Scientist: The binder covers a mostly β-strand surface of ADP-ribose pyrophosphatase from Cytophagales, where nonpolar side chains lie among polar ones. The target sequence is MEKQVEVTVSAIIFNSKHEVLLCQSSKWNNQWVIPGGHVEYSEKLEDALKREVLEETGLNVRDISIASLQESIDSDSFHQPRHMLFIDYFCNTDEVDVQLNDEADRFEWVD

The starting design, an 84-residue minibinder, is MSNMDRVIKILLREAKELMRENKESGVTRKVEIEVNGEKFRAYLLLIENIFGFRSVVAVIVDESGRTVYAFFKESGSVIVRAVD

A model of the two together, with the target as the first chain:
Amino acid sequence: MEKQVEVTVSAIIFNSKHEVLLCQSSKWNNQWVIPGGHVEYSEKLEDALKREVLEETGLNVRDISIASLQESIDSDSFHQPRHMLFIDYFCNTDEVDVQLNDEADRFEWVD
Amino acid sequence: MSNMDRVIKILLREAKELMRENKESGVTRKVEIEVNGEKFRAYLLLIENIFGFRSVVAVIVDESGRTVYAFFKESGSVIVRAVD
């Protein structure tokens, strides 16, 4: 397979109480993580963020701004060599009902 | 340098300690800071992305109730966003 640089986006989602959404999944060794996923071909970064958050949590987000950009090459966390860019965003939601898909088992709003 | 900038520098140390002392995301810490007579409350949360990279996000509230979000990377850099 051809080697590629993978781009991912992740969301630091604040609600009106300034709490942050964390999700837990057995897929991630039962760790609490912020929602996110890969940017698809021909997709803008912010559109990818909105899509992944909506798919994974059912939430619509607004006020998207960059919080971090990190690069990872052949991290020990991967079972095979990978070159990845991680872009973390601050964002807000006015919605209260979380609807998890199959990516996560639990969620928690943490203050 | 503003009082908030000084608060951010103090919180950078707290964020590094939180990341160093804890292996799991979801840990919180409350920090009260006074700079030049102005009091701030900060609520720090250890977060993790799906690839295991850890950071600290902070909600900082001044005496008037104005709120600032801050993001502290493991590398020591920080990004700040004012909340209206």
């Amino acid at each position: 397979m051809e080697k590629q640089v993978e781009v991912t986006v992740s969301a630091i989602i604040f609600n009106s109480k300034h709490e942050v959404l964390l999700c837990q999944s057995s897929k991630w060794n039962n760790q609490w993580v912020i929602p996110g996923g890969h940017v698809e071909y021909s997709e803008k970064l912010e559109d990818a963020l909105k899509r992944e958050v909506l798919e994974e949590t059912g939430l619509n987000v607004r006020d998207i701004s960059i919080a971090s950009l990190q690069e990872s090459i052949d991290s020990d966390s991967f079972h095979q060599p990978r070159h990845m860019l991680f872009i973390d965003y601050f964002c807000n939601t006015d919605e209260v009902d979380v609807q998890l898909n199959d990516e996560a088992d639990r969620f928690e709003w943490v203050d | 340098m503003s009082n908030m900038d000084r608060v951010i520098k103090i919180l950078l140390r707290e964020a590094k300690e939180l990341m160093r002392e804890n292996k799991e995301s979801g840990v919180t810490r409350k920090v009260e800071i006074e700079v030049n007579g102005e009091k701030f409350r900060a609520y720090l949360l250890l977060i993790e992305n799906i690839f295991g990279f850890r950071s600290v996000v902070a909600v900082i509230v001044d005496e008037s109730g104005r709120t600032v979000y801050a993001f502290f990377k493991e590398s020591g850099s920080v990004i700040v966003r004012a909340v209206d």

Colleague: Every structure and binding verdict here is computed, with no experimental measurement behind it.

Scientist: How does serine in place of the binder's Gly26 change affinity?

Colleague: It is predicted to stay about the same. Glycine only grazes the target's Leu22 and Val110, while serine rests against Trp32, apparently adding little. The starting sequence remains the working design.

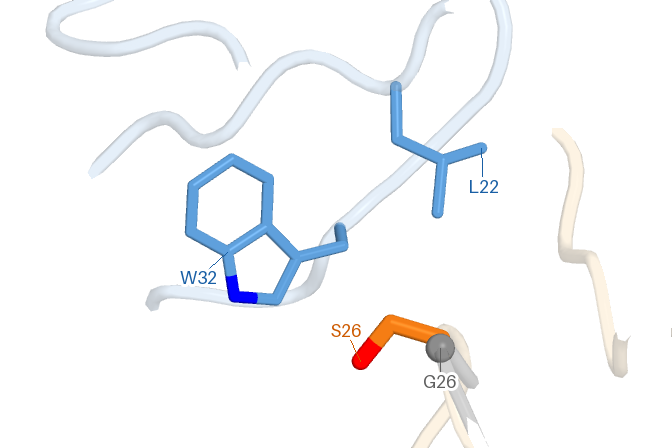
Serine in place of Gly26 near Leu22 and Trp32, with the old residue gray, the new one orange and target residues blue. Throughout, dashed lines are the polar contacts of just the one model drawn; some don't hold up in repeat predictions, and the text doesn't count them.

Scientist: For tighter binding, is a mutant with lysine in place of Glu48 and threonine in place of Asn49 worth synthesizing?

Colleague: Probably not; predicted binding is about level, so both are dropped. In the binder's second strand, Lys48 keeps the backbone hydrogen bond to the target's Ile34 and adds a hydrogen bond to Gln31. Thr49 packs against Ile34, which asparagine hardly reaches. These additions bring no clear benefit.

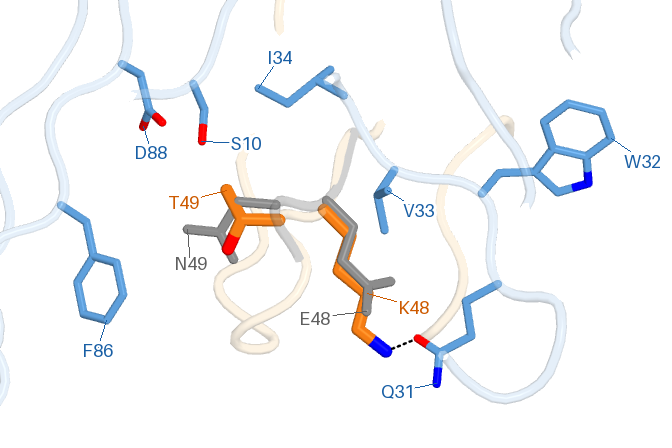
Lysine in place of Glu48 and threonine in place of Asn49, near the target's Gln31 and Ile34.

Scientist: Does alanine in place of Ile50 make a stronger binder?

Colleague: No, it is expected to bind about as well, and isoleucine stays. This loop residue loses the target's Val33 but still meets Trp28, suggesting that its bulk is dispensable.

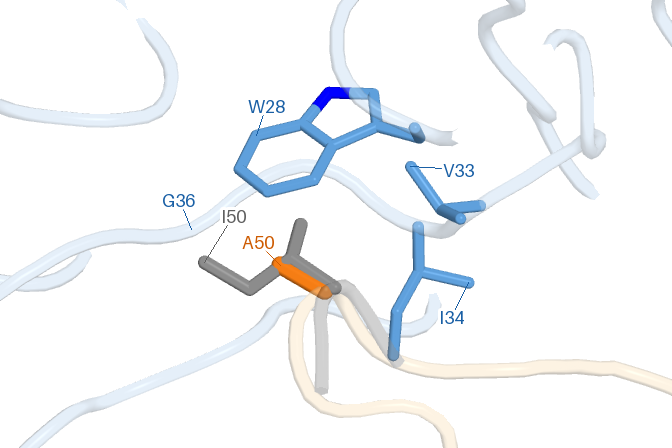
Alanine in place of Ile50, beside the target's Trp28 and Val33.

Scientist: What do arginine in place of Phe53 and isoleucine in place of Thr67 do to affinity?

Colleague: Little, by prediction, so neither is kept. Arg53, in the third strand, gives up the target's Ser72, retains Phe86, and hydrogen-bonds to Gln70 and the Glu71 backbone. Ile67 lies against His18 as threonine does.

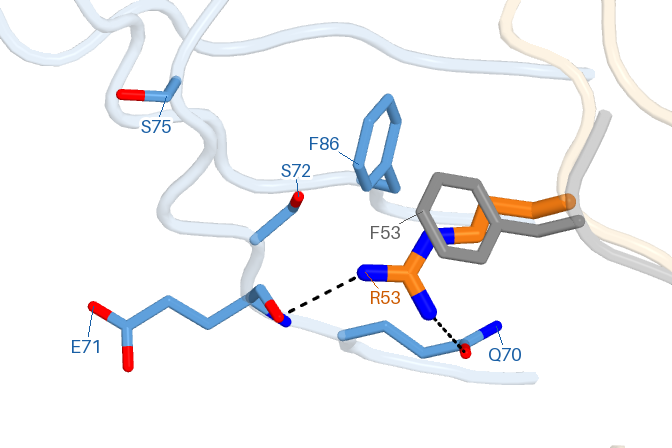
Arginine in place of Phe53, near the target's Gln70, Glu71, Ser72 and Phe86.

Scientist: Is valine in place of Ile47, with proline in place of Glu48, worth making?

Colleague: No, predicted binding is weaker, and both are discarded. The shorter valine keeps the target's Ile34 but loses Ile12. Proline, lacking an amide hydrogen, loses the backbone bond to Ile34. Either loss could be responsible, and fresh packing by the binder's Ser25 and Val57 doesn't compensate.

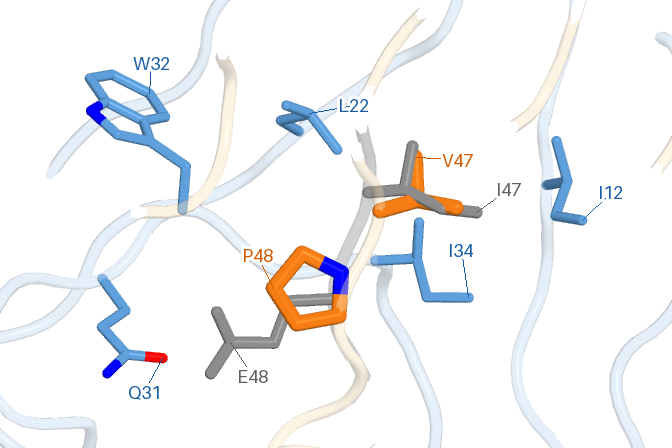
Valine in place of Ile47 and proline in place of Glu48, near the target's Ile12 and Ile34.

Scientist: Is the mutant with asparagine in place of Gly26 and leucine in place of Val57 stronger?

Colleague: No, it is modelled as weaker and set aside. Asn26 gains packing on the target's Leu22 and Trp32 and a hydrogen bond to Glu108, while Leu57 adds Phe90 to its Phe14 contact. However, the binder's Val59, Thr67 and Tyr69 all stop packing against His18. The added bulk may lever that region away.

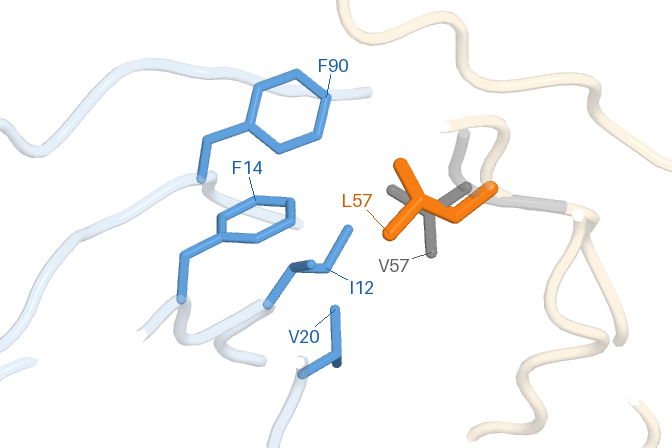
Leucine in place of Val57, near the target's Phe14 and Phe90.

Scientist: How does affinity respond to glutamine in place of Glu48 and isoleucine in place of Phe53?

Colleague: It is predicted to rise, making this the working design. Gln48 preserves the backbone bond to the target's Ile34, hydrogen-bonds to Gln31 and packs against Val33. Ile53 keeps Phe86 but leaves Ser72. A neutral amide may fit better here than a charge, though either mutation could supply the gain.

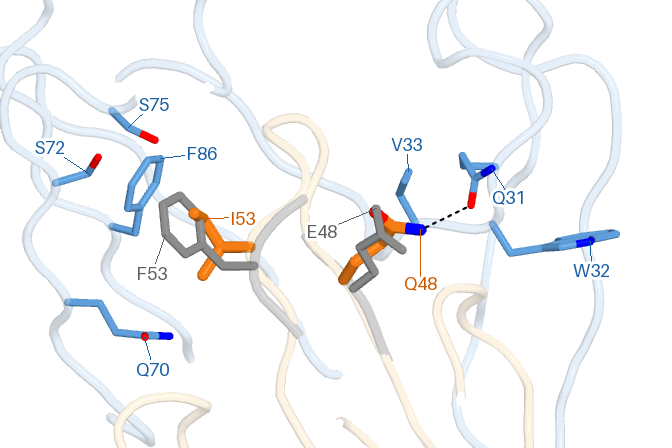
Glutamine in place of Glu48 and isoleucine in place of Phe53, near the target's Gln31, Val33 and Phe86.

Scientist: Would phenylalanine in place of Val57, with lysine in place of Phe71, be worth synthesizing?

Colleague: No, computed binding is far weaker, so neither carries forward. Phe57 presses on the target's Phe14 and Val20, where valine now makes only light contact, and the binder's Val59 and Thr67 again lose His18. In the fourth strand, Lys71 keeps Ile12, bonds to Ser68 and forms a salt bridge with Asp88, but abandons Ala67 and Phe90. Crowding and a charge in a largely nonpolar patch are both plausible causes.

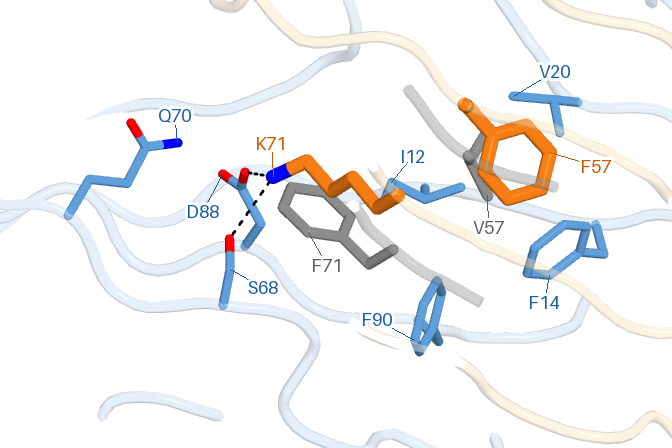
Phenylalanine in place of Val57 and lysine in place of Phe71, near the target's Phe14, Val20, Asp88 and Phe90.

Scientist: Do glutamine in place of Glu24 and aspartate in place of Gln48 strengthen binding?

Colleague: No, they are predicted to weaken it, and are dropped. Loop residue 24 goes from brushing the target's Gln31 to having no lasting contact. Asp48 retains the Ile34 backbone bond but loses Gln31 and Val33, so its shorter, charged side chain is the likelier cause.

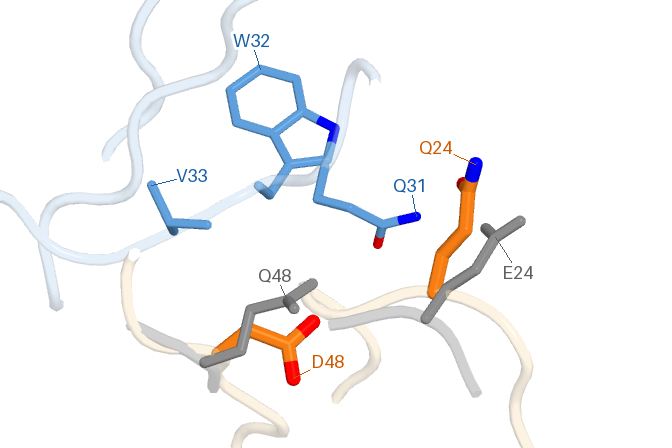
Glutamine in place of Glu24 and aspartate in place of Gln48, near the target's Gln31 and Val33.

Scientist: How does aspartate in place of Glu24 affect affinity?

Colleague: Hardly at all in the prediction, so glutamate stays. Both acids merely skim the target's Gln31, leaving little to gain or lose.

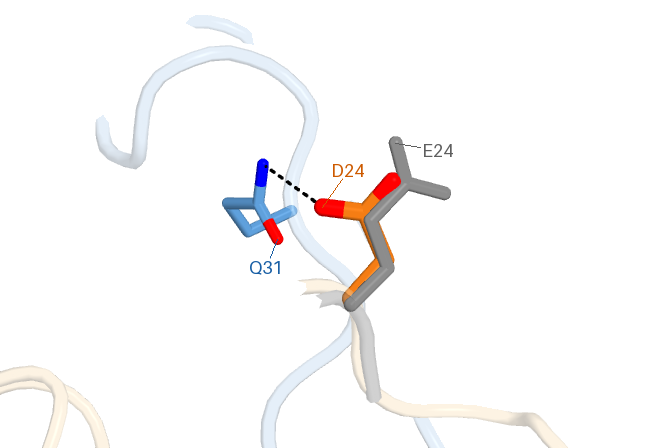
Aspartate in place of Glu24, near the target's Gln31.

Scientist: Is asparagine in place of Ile79 worth making?

Colleague: Probably not; modelled binding looks unchanged, and it isn't adopted. In the working design this fifth-strand isoleucine has no consistent target contact. Asparagine packs on the target's Ala67 and hydrogen-bonds to its backbone, perhaps only replacing bonds to water.

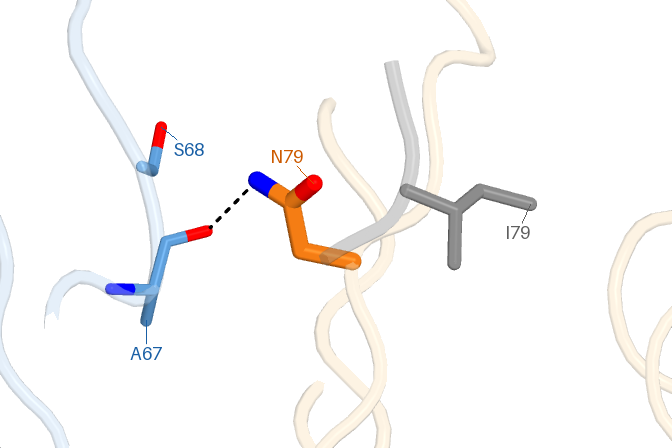
Asparagine in place of Ile79, beside the target's Ala67 and Ser68.

Scientist: Does isoleucine in place of Phe71 give a stronger binder?

Colleague: No, predicted binding is similar, so phenylalanine stays. Isoleucine holds the target's Ala67 and Phe90 while losing Ile12, Ser68 and Asp88. The aromatic ring seems unnecessary.

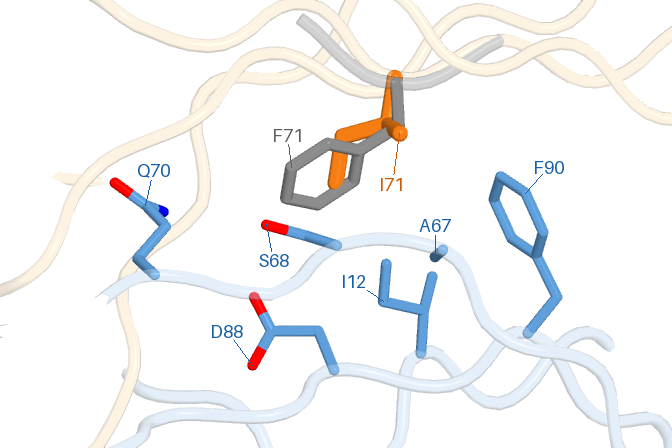
Isoleucine in place of Phe71, near the target's Ile12, Ala67 and Phe90.

Scientist: What happens to affinity with tryptophan in place of Phe51?

Colleague: It is expected to remain about level, and the mutation is left out. Both rings at this loop position cover the target's Thr8, Met84 and Phe86. Tryptophan trades His38 and Phe78 for Gly37, apparently an even exchange.

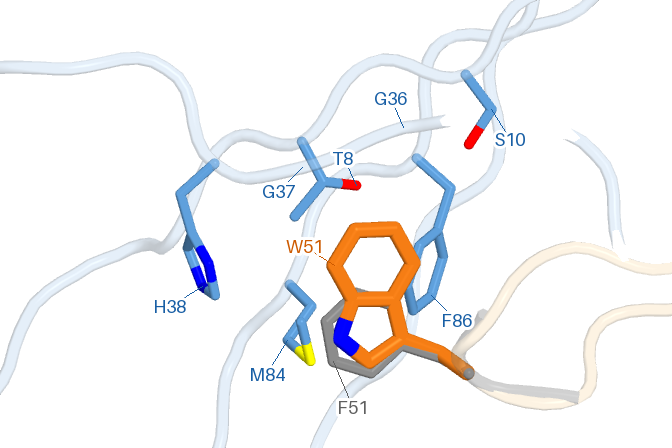
Tryptophan in place of Phe51, near the target's Thr8, Gly37, Met84 and Phe86.

Scientist: Is leucine in place of Phe71, with serine in place of Val80, worth synthesizing?

Colleague: Yes, predicted binding is far stronger, and this becomes the working design. Leu71 keeps the target's Ile12, Ala67, Asp88 and Phe90, releasing Ser68. Ser80 leaves Ala67 and only brushes Phe90. The binder's Val57 settles against Phe14, while its Lys73 exchanges a bond to the Leu69 backbone and packing on Gln70 for a Gln70 hydrogen bond and an Asp88 salt bridge. Smaller side chains may let the surfaces seat better, but neither mutation can be credited alone.

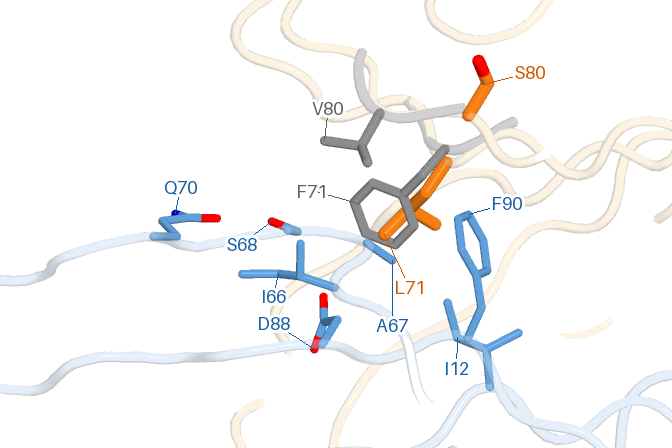
Leucine in place of Phe71 and serine in place of Val80, near the target's Ile12, Ala67, Asp88 and Phe90.

Scientist: Is the mutant with proline in place of Arg81 stronger?

Colleague: No, it is computed to be far weaker, so arginine stays. From the fifth strand, arginine hydrogen-bonds to the target's Ser65, Asn92 and Asp63 backbone, and lies against Phe90. Proline sustains none of this and may also distort the strand.

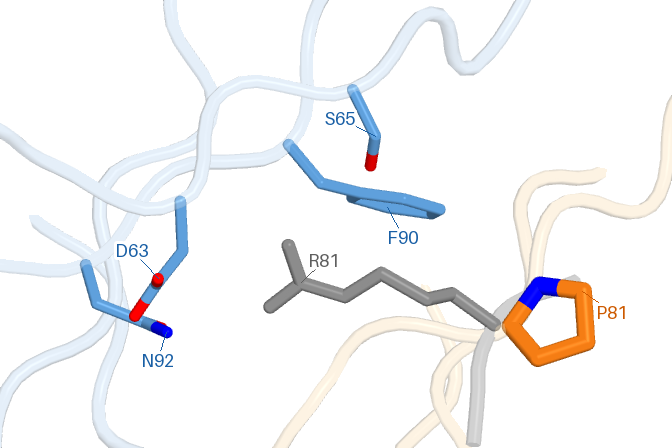
Proline in place of Arg81, near the target's Asp63, Ser65, Phe90 and Asn92.

Scientist: How do phenylalanine in place of Leu45 and methionine in place of Ala70 change affinity?

Colleague: They lower predicted affinity sharply and are discarded. Phe45, in the second strand, keeps the target's Val20 and Val110 but swaps Leu22 for Asp111. Met70, like alanine, scarcely meets Phe90. The ring may fit this aliphatic patch poorly, though the contacts don't explain so large a drop.

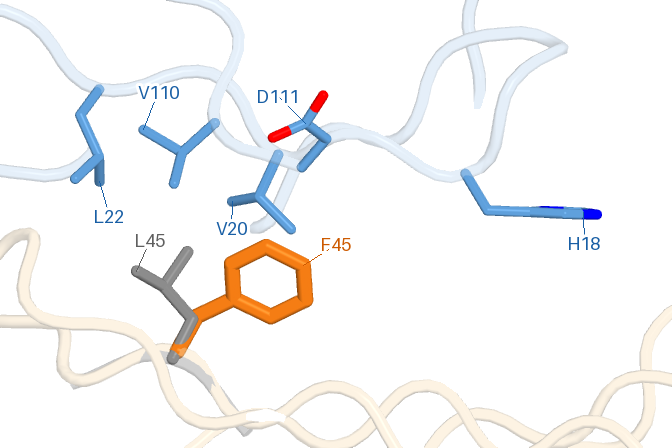
Phenylalanine in place of Leu45, near the target's Val20, Leu22, Val110 and Asp111.

Scientist: Is threonine in place of Val59 worth making?

Colleague: Yes, it likely is: predicted binding improves, and it joins the working design. Both residues pack against the target's His18 from the third strand, so the contacts don't account for the gain. A hydroxyl on a similarly shaped side chain may suit the polar histidine.

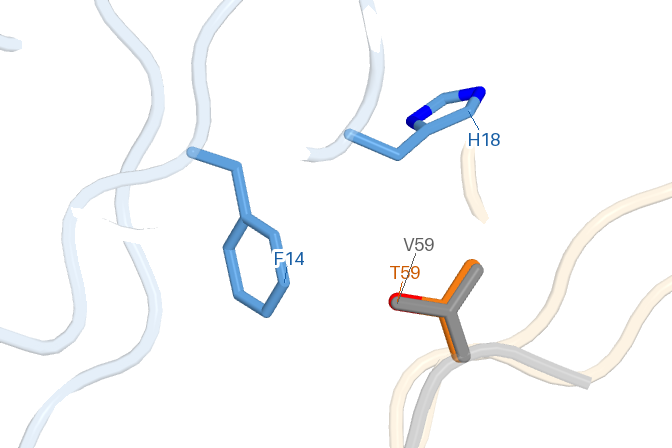
Threonine in place of Val59, near the target's Phe14 and His18.

Scientist: Which design is best overall?

Colleague: That one, with a confidently modelled interface and far stronger predicted binding than the start. It carries Gln48, Ile53, Thr59, Leu71 and Ser80, and its sequence is MSNMDRVIKILLREAKELMRENKESGVTRKVEIEVNGEKFRAYLLLIQNIFGIRSVVATIVDESGRTVYALFKESGSVISRAVD

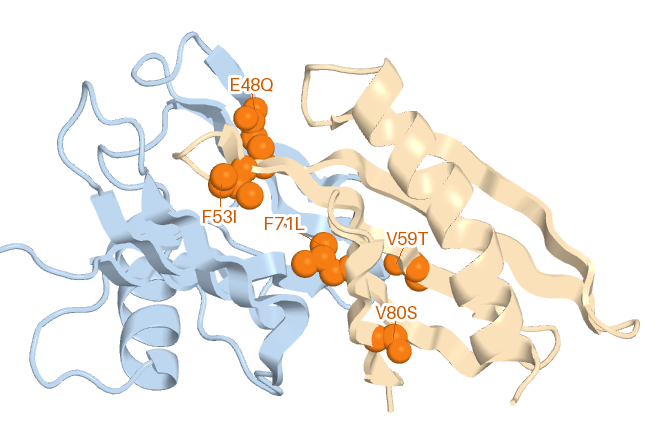
The final complex, with the target pale blue, the binder pale orange and side chains that differ from the start as orange spheres.

Scientist: So what does this target want from a binder?

Colleague: The predictions favor nonpolar packing bordered by specific polar bonds. The binder's Leu45, Ile47, Val57 and Leu71 supply modest aliphatic side chains for the target surface around Ile12, Phe14, Val20 and Phe90, while Phe51 and Ile53 cover the target's Phe86. Among the binder's polar residues, Gln48 bonds to Gln31 and the Ile34 backbone, Lys73 pairs with Asp88, and Arg81 reaches Asp63, Ser65 and Asn92. Its Thr59, Thr67 and Tyr69 surround the target's His18.

The clearest thing to avoid is proline at binder position 81. Proline or aspartate at 48, extra bulk at 45 or 57, and lysine at 71 are also suspect, though each appears only in a double mutant. The single substitutions at 24, 26, 50, 51 and 79 barely move predicted binding, so an extra contact is not in itself a reason to keep a mutation.